# Shaping a minibinder for the HKU4 DPUP domain

A protein surface that mixes greasy side chains with exposed backbone poses a double problem: a binder must cover the hydrocarbon without stranding polar groups that would otherwise bond to water. Such a site, built from helices, strands and a loop, lay on the DPUP domain of replicase polyprotein 1ab from bat coronavirus HKU4.

Target sequence: TPETAFINNVTSNGGYHSWHLVSGDLIVKDVCYKKLLHWSGQTICYADNKFYVVKNDVALPFSDLEACRAYLTS

Starting minibinder, 77 residues: SEASRRMTFTYDGRTYDARLRARRVPSEDPNVQLFRVILDFRLRGGRRRHQVAFTSPAGQGYAAPAREILRVLAAEQ

Predicted structure:
Amino acid sequence: TPETAFINNVTSNGGYHSWHLVSGDLIVKDVCYKKLLHWSGQTICYADNKFYVVKNDVALPFSDLEACRAYLTS
Amino acid sequence: SEASRRMTFTYDGRTYDARLRARRVPSEDPNVQLFRVILDFRLRGGRRRHQVAFTSPAGQGYAAPAREILRVLAAEQ
Repeated sequence: TPETAFINNVTSNGGYHSWHLVSGDLIVKDVCYKKLLHWSGQTICYADNKFYVVKNDVALPFSDLEACRAYLTS
Repeated sequence: SEASRRMTFTYDGRTYDARLRARRVPSEDPNVQLFRVILDFRLRGGRRRHQVAFTSPAGQGYAAPAREILRVLAAEQ
């Protein structure tokens, strides 16, 4: 059902039953990002309806958290 | 209809138990699926319960629930 698909997407039925949420700001090249969670030792941030994996002083943009996860596990 | 799922998360080194419930709601934009979400959570072993409700489009993953959790818990600090 659409509801089940939504819940699976939100909870990452395939791997995320334990989110490591973080708070605070992160400045990358003079842009302020809101931290959201830690994932495999990496910080994921959120700004302007996009998600960013911050690595090596670079904020890589993604459209959703699943894309961030796929990047980090590739 | 409604879907739900239990999950856990950590914040500030502490483990929380949570439950999300979602149902589809009408959207003004036909290209967007909208869901009304009720999110319940509490510190494991604790008595204080938090409940937030929000509307989220499909495809945002954990972003909306995570932001709501952080909004509530960061305000308590």

The binder began with its strands against the target's first helix and the loop around target W19, while its own helix reached target L36, Y46 and F51. Each round edited the template, meaning the best design so far. All structures and outcomes here came from prediction, and none was measured.

## Round 1

The first edit was M to G at position 7, in the binder's first strand, where methionine had rested against target W19. The design ranked about level with the template, which was kept. It had no reliable placement on the target, however, so the tie was weak evidence that this side chain was dispensable.

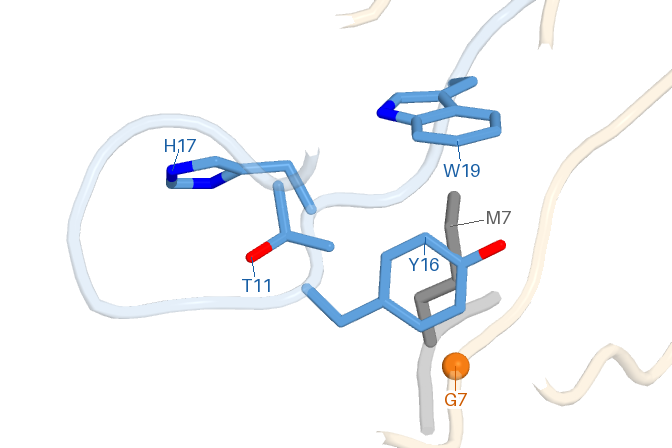
M to G at position 7 near target T11, Y16, H17 and W19, with the old side chain gray, the new residue orange and the target blue. Dashes in these pictures mark polar contacts in a single prediction; the description keeps to bonds found in a majority of the models.

## Round 2

Four edits came together: A to V at position 22, R to P at 24, F to L at 35 and G to P at 61. Binder A22 and F35 had together covered target P2, E3, F6 and I7, while the backbones of binder R24 and G61 hydrogen-bonded to target E3 and N9, respectively.

The result was a predicted loss, with no trustworthy pose. Proline lacks an amide hydrogen and restricts the backbone, so it may have disrupted those bonds, though no edit was isolated.

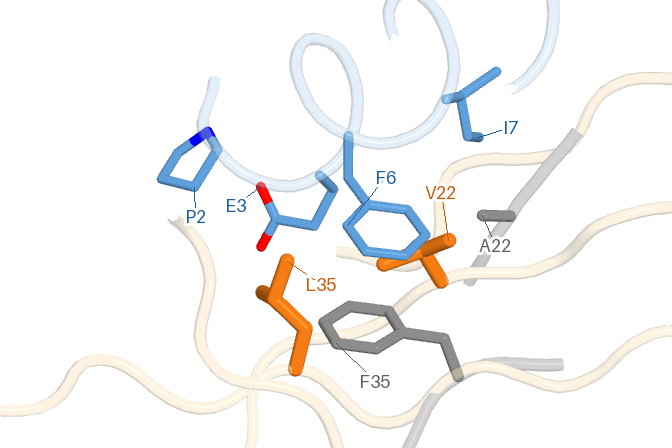
A to V at position 22 and F to L at 35, beside target P2, E3, F6 and I7.

## Round 3

The edit was T to I at position 10. Threonine had paired its backbone with target W19 and L21, and made further hydrogen bonds to target H20 and the W19 backbone.

This design ranked higher and became the template. Isoleucine preserved the backbone pairing and lay against target H20. Both residues are beta-branched and suit strands, so the edit probably added nonpolar contact without disturbing the strand.

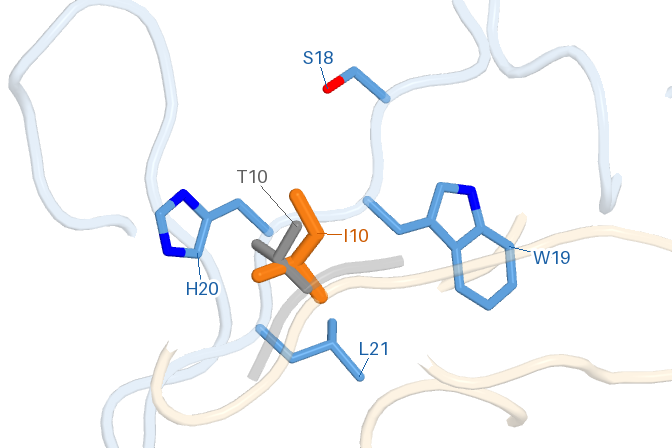
T to I at position 10, with target S18, W19, H20 and L21.

## Round 4

Next came M to I at position 7, again replacing the methionine against target W19. The ranking scarcely moved, and the template stayed. Isoleucine reached target T11 as well as W19, but the wider contact apparently counted for little.

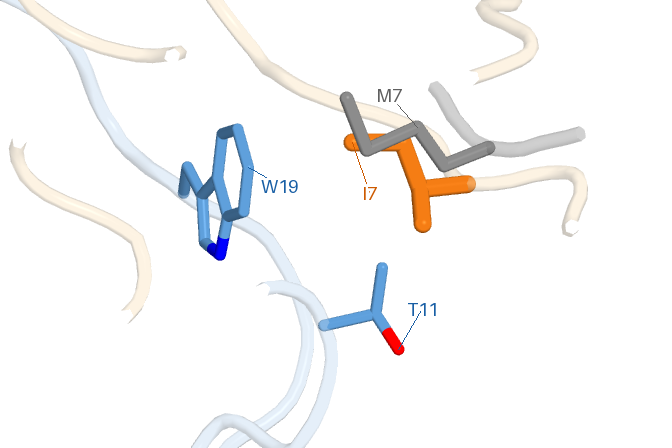
M to I at position 7, beside target T11 and W19.

## Round 5

In the binder's helix, L to I at position 70 changed a residue touching target L21, V22, S23 and L36. The variant ranked lower and was dropped. Isoleucine touched the same residues, so the local contacts did not explain the loss. Its beta branch may have suited the helix less well, and elsewhere binder R5 lost its hydrogen bond to target T11.

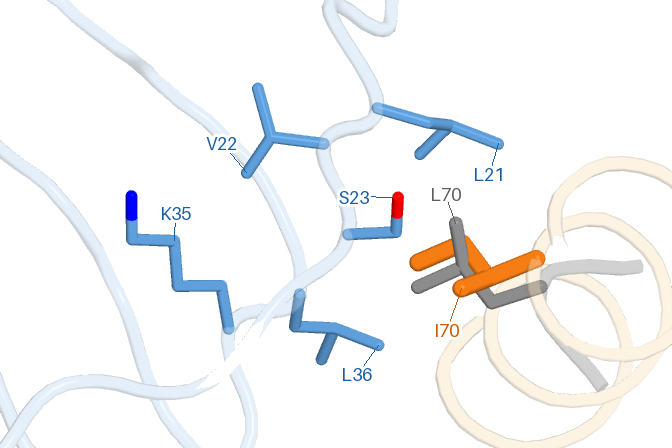
L to I at position 70, among target L21, V22, S23 and L36.

## Round 6

This round combined M to I at position 7, I to T at 10, G to N at 59 and Y to L at 62. Binder M7 had touched target W19, binder I10 had met target H20, and binder G59 had grazed target N9. The tyrosine had contacted target V10, W19, L37 and L65 and hydrogen-bonded to N13.

A predicted gain carried all four into the template. Binder L62 kept target W19, L37 and L65, binder I7 added target T11, binder T10 regained its bond to target H20, and binder N59 found no lasting partner. Leucine may have fitted the hydrophobic patch more easily than tyrosine, but it was never tested alone.

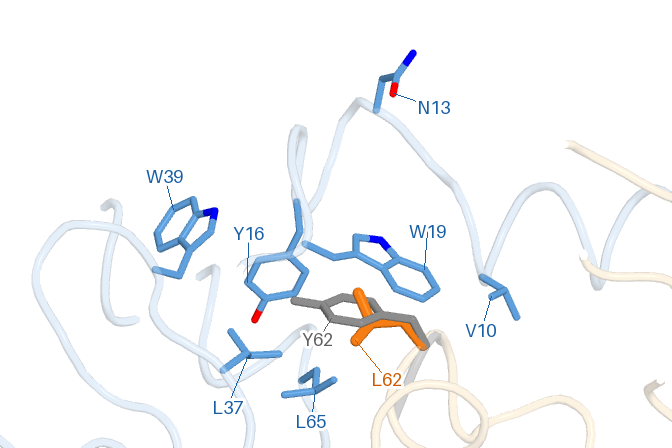
Y to L at position 62, with target V10, N13, W19, L37 and L65.

## Round 7

The edits were T to Y at position 8, L to I at 62, A to F at 66 and L to W at 70. Binder T8 had only brushed target W19. The three helix residues had together covered target W19, L21, V22, S23, L36, L37 and L65.

The design ranked far lower and could not be placed with confidence. Two added aromatic side chains on one helix face plausibly overcrowded the interface, although any of the edits could have contributed.

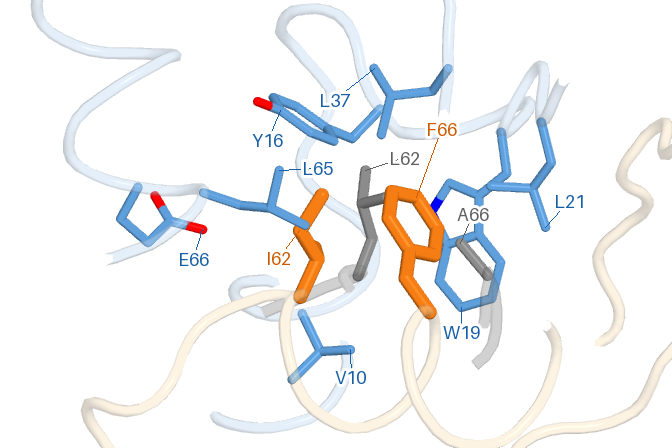
L to I at position 62 and A to F at 66, near target W19, L21, L37 and L65.

## Round 8

Here I to M at position 7 accompanied A to L at 58, P to R at 65 and A to L at 66. The isoleucine had contacted target T11 and W19, and binder A58 had skimmed target F6 and N9. Binder P65 had leaned on target W19, and binder A66 on target L21 and L36.

A large predicted loss followed, leaving the pose uncertain. A charge beside the target's tryptophan and extra bulk at binder position 66 were both possible causes.

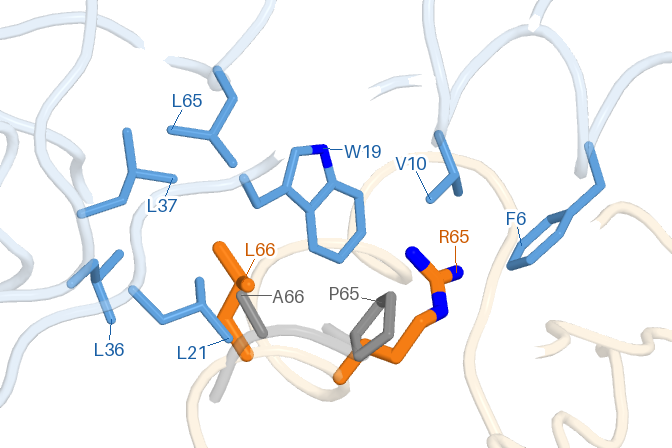
A to L at position 66 and P to R at 65, near target W19, L21, L36 and L37.

## Round 9

A single edit, A to T at position 66, replaced the methyl group facing target L21 and L36. It ranked far lower, with no dependable pose. Threonine is larger, more polar and less suited to helices than alanine. Since the phenylalanine and leucine variants had also fared poorly, limited room was the simplest inference.

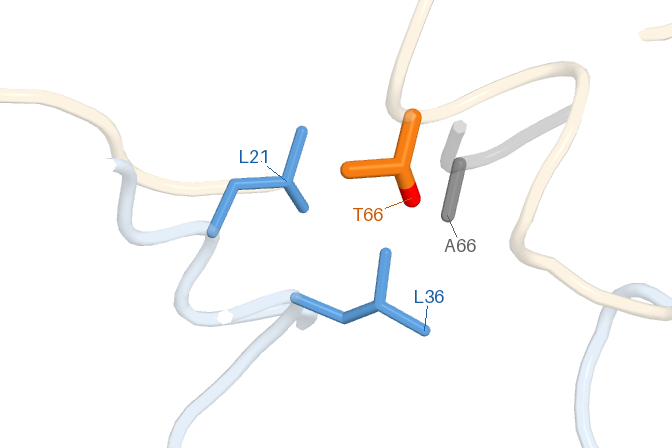
A to T at position 66, facing target L21 and L36.

## Round 10

R to Q at position 5 was paired with A to W at 58. Arginine had lain along target I7 and T11, hydrogen-bonding to N8 and T11, while alanine had hardly reached target F6 and N9.

The pair ranked slightly lower and was not kept. Glutamine retained the bond to target T11 but lost N8, and tryptophan spread over target A5, F6 and N9. That new surface perhaps failed to repay the missing bond and the packing lost elsewhere, including binder F35 against target E3.

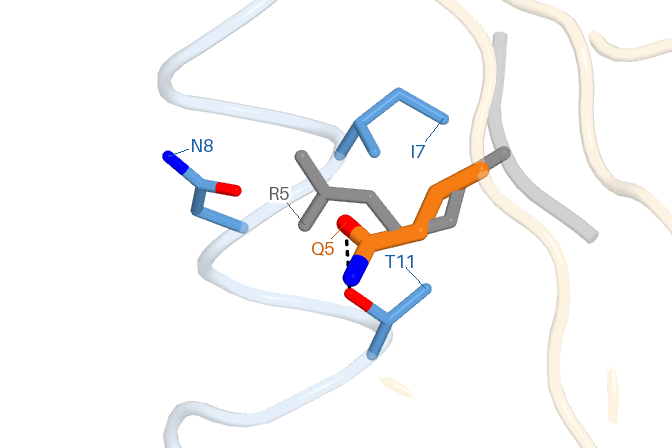
R to Q at position 5, alongside target I7, N8 and T11.

## Round 11

Two leucines changed: L to S at position 20 and L to W at 70. The first had lightly touched target I7 and V10, and the second had met target L21, V22, S23 and L36.

The predicted loss was large, and no convincing pose emerged. Serine may have weakened the binder's hydrophobic interior, or tryptophan may have crowded the target's loop.

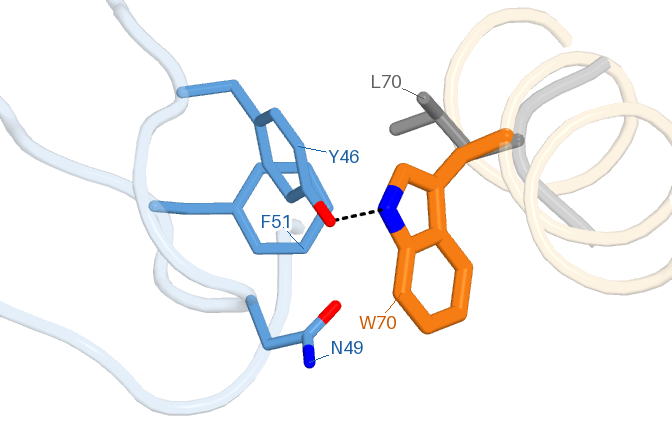
L to W at position 70, with the old binder laid onto the new pose near target Y46, N49 and F51.

## Round 12

Both edits fell in the helix: P to L at position 65 and L to D at 70. Proline had contacted target W19, and leucine had covered target L21, V22, S23 and L36.

The design ranked far higher and became the template. Binder L65 still met target W19, while binder D70 only grazed target V22, S23 and K34. The unedited binder D12 now paired its backbone with target L21, touched V22 and hydrogen-bonded to the S23 backbone.

Removing proline may have steadied the helix. Aspartate may have let the two chains settle together, perhaps helped by the positive charge of target K34. Neither edit could be credited alone.

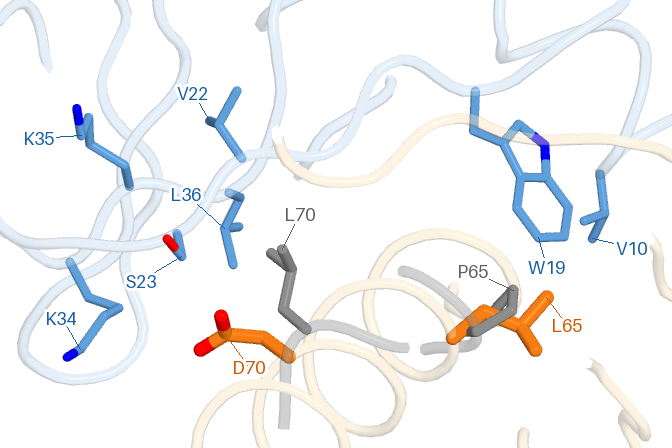
L to D at position 70 and P to L at 65, with target W19, V22, S23 and K34.

## Round 13

R to P at position 49 and F to V at 54 altered residues with no consistent target contact. The ranking was essentially unchanged, so the template stood. Neither replacement engaged the target, which probably explained the indifference.

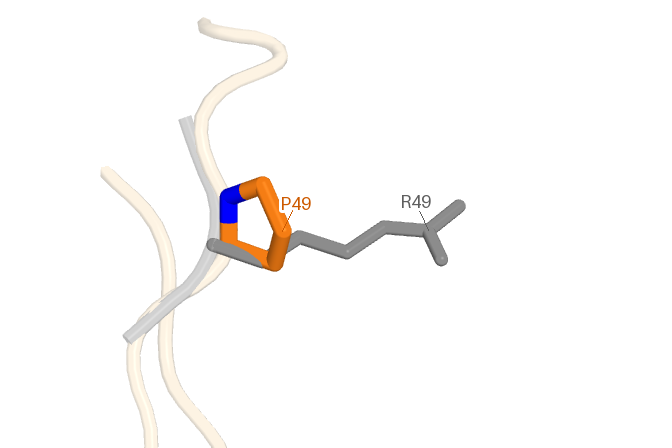
R to P at position 49, with no target residue close enough to draw.

## Round 14

The edits were R to Q at position 5, T to V at 8, L to F at 20 and Q to A at 33. Binder R5 had bonded to target N8 and T11 and, like binder L20, touched target I7. The threonine had brushed target S18 and W19, and the glutamine target P2.

This combination ranked far lower, without a reliable pose. Glutamine at position 5 had accompanied only a slight loss earlier, suggesting that other edits contributed, perhaps through crowding at position 20.

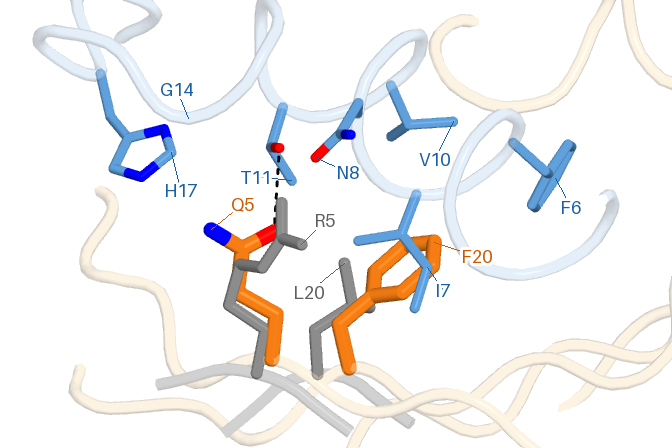
R to Q at position 5 and L to F at 20, near target I7, N8, V10 and T11.

## Round 15

Y to F at position 11 joined Q to V at 33, F to R at 35 and A to E at 58. Binder Y11 had contacted target L21 and S23, and binder F35 had covered target P2, E3 and F6. The other two had made glancing contacts with that same target helix.

The outcome was a large predicted loss and an unresolved placement. Bringing charged groups beside target F6 may have spoiled a hydrophobic contact, though the edits were not separated.

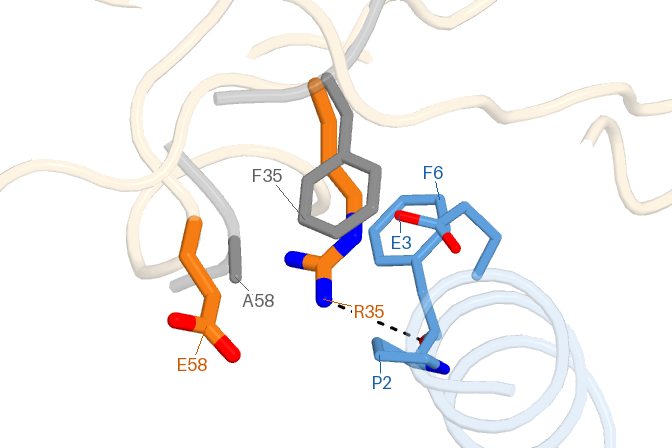
F to R at position 35 and A to E at 58, with the old binder laid onto the new pose near target P2, E3 and F6.

## Round 16

This round made D to G at position 12, L to I at 20, A to V at 22 and A to R at 58. Binder D12 had hydrogen-bonded to target L21 and S23 and touched V22. Binder L20 had met target I7, binder A22 target F6 and I7, and binder A58 had grazed target F6 and N9.

The variant ranked far lower. Binder I20 reached target W19, binder V22 added target E3, binder R58 met target F6, and binder T8 gained bonds to target Y16 and H17. Glycine, however, kept only a faint contact with target L21. Losing the aspartate's hydrogen bonds plausibly outweighed the additions, though this was not isolated.

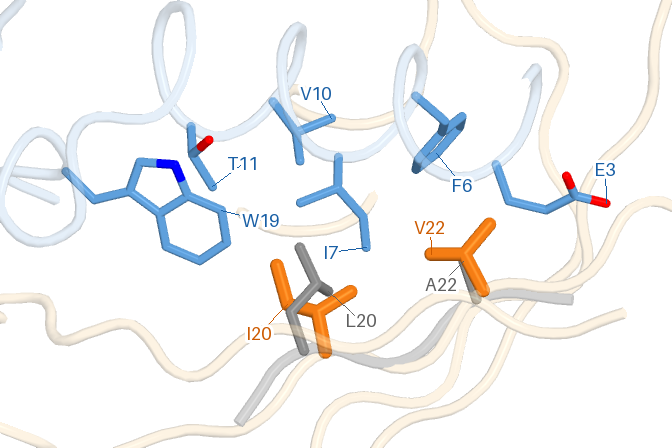
A to V at position 22 and L to I at 20, with target E3, F6, I7 and W19.

## Round 17

S to V at position 56 changed a strand residue that had no stable target contact in the template. The design ranked lower and was set aside. Valine made no stable contact either, so any effect was probably indirect: binder L62 lost target W39, and binder I69 lost target W19.

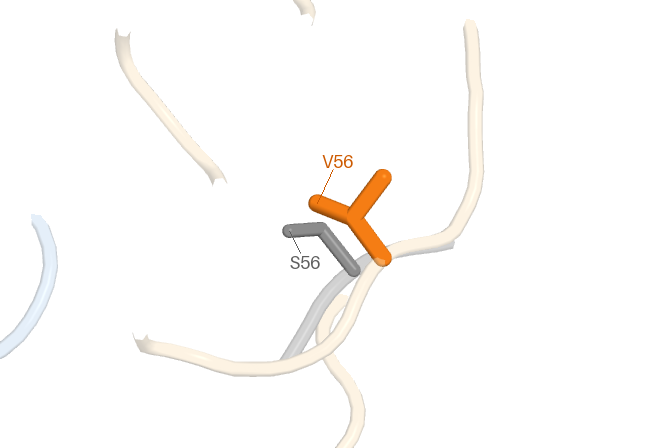
S to V at position 56, with no target residue near enough to show.

## What this target wanted

The best design came from round 12 and ranked far higher than the start, with a moderately confident predicted interface. It carried M to I at position 7, G to N at 59, Y to L at 62, P to L at 65 and L to D at 70.

Final sequence: SEASRRITFTYDGRTYDARLRARRVPSEDPNVQLFRVILDFRLRGGRRRHQVAFTSPANQGLAALAREIDRVLAAEQ

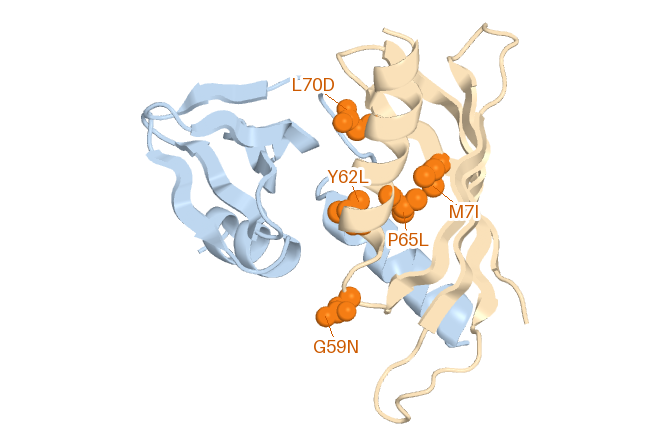
The final complex, with the target pale blue, the binder pale orange and side chains that differ from the start as orange spheres.

The predictions favored backbone pairing with the target's W19 to S23 loop, supplied by binder positions 10 and 12. Position 10 accepted beta-branched threonine or isoleucine, the latter ranking higher in a direct comparison, and aspartate at 12 added bonds to target S23. Hydrophobic binder residues I7, F9, Y11, L62, L65 and I69 together enclosed target W19 and L21.

Along the target's first helix, the favored design kept nonpolar binder A22, F35 and V37 against target F6, with the long donor R5 reaching target N8 and T11. On the binder's helix, it kept A63 against target F51, R67 bonded to target Y46 and a small alanine at 66, and paired leucine at 65 with aspartate at 70.

The predictions argued most directly against threonine at binder position 66, isoleucine at 70 and valine at 56. More tentatively, from combined edits, they disfavored bulky residues at 66, tryptophan at 70, glycine at 12, charge at 35, replacement of L20, and proline where the binder's backbone bonded to the target.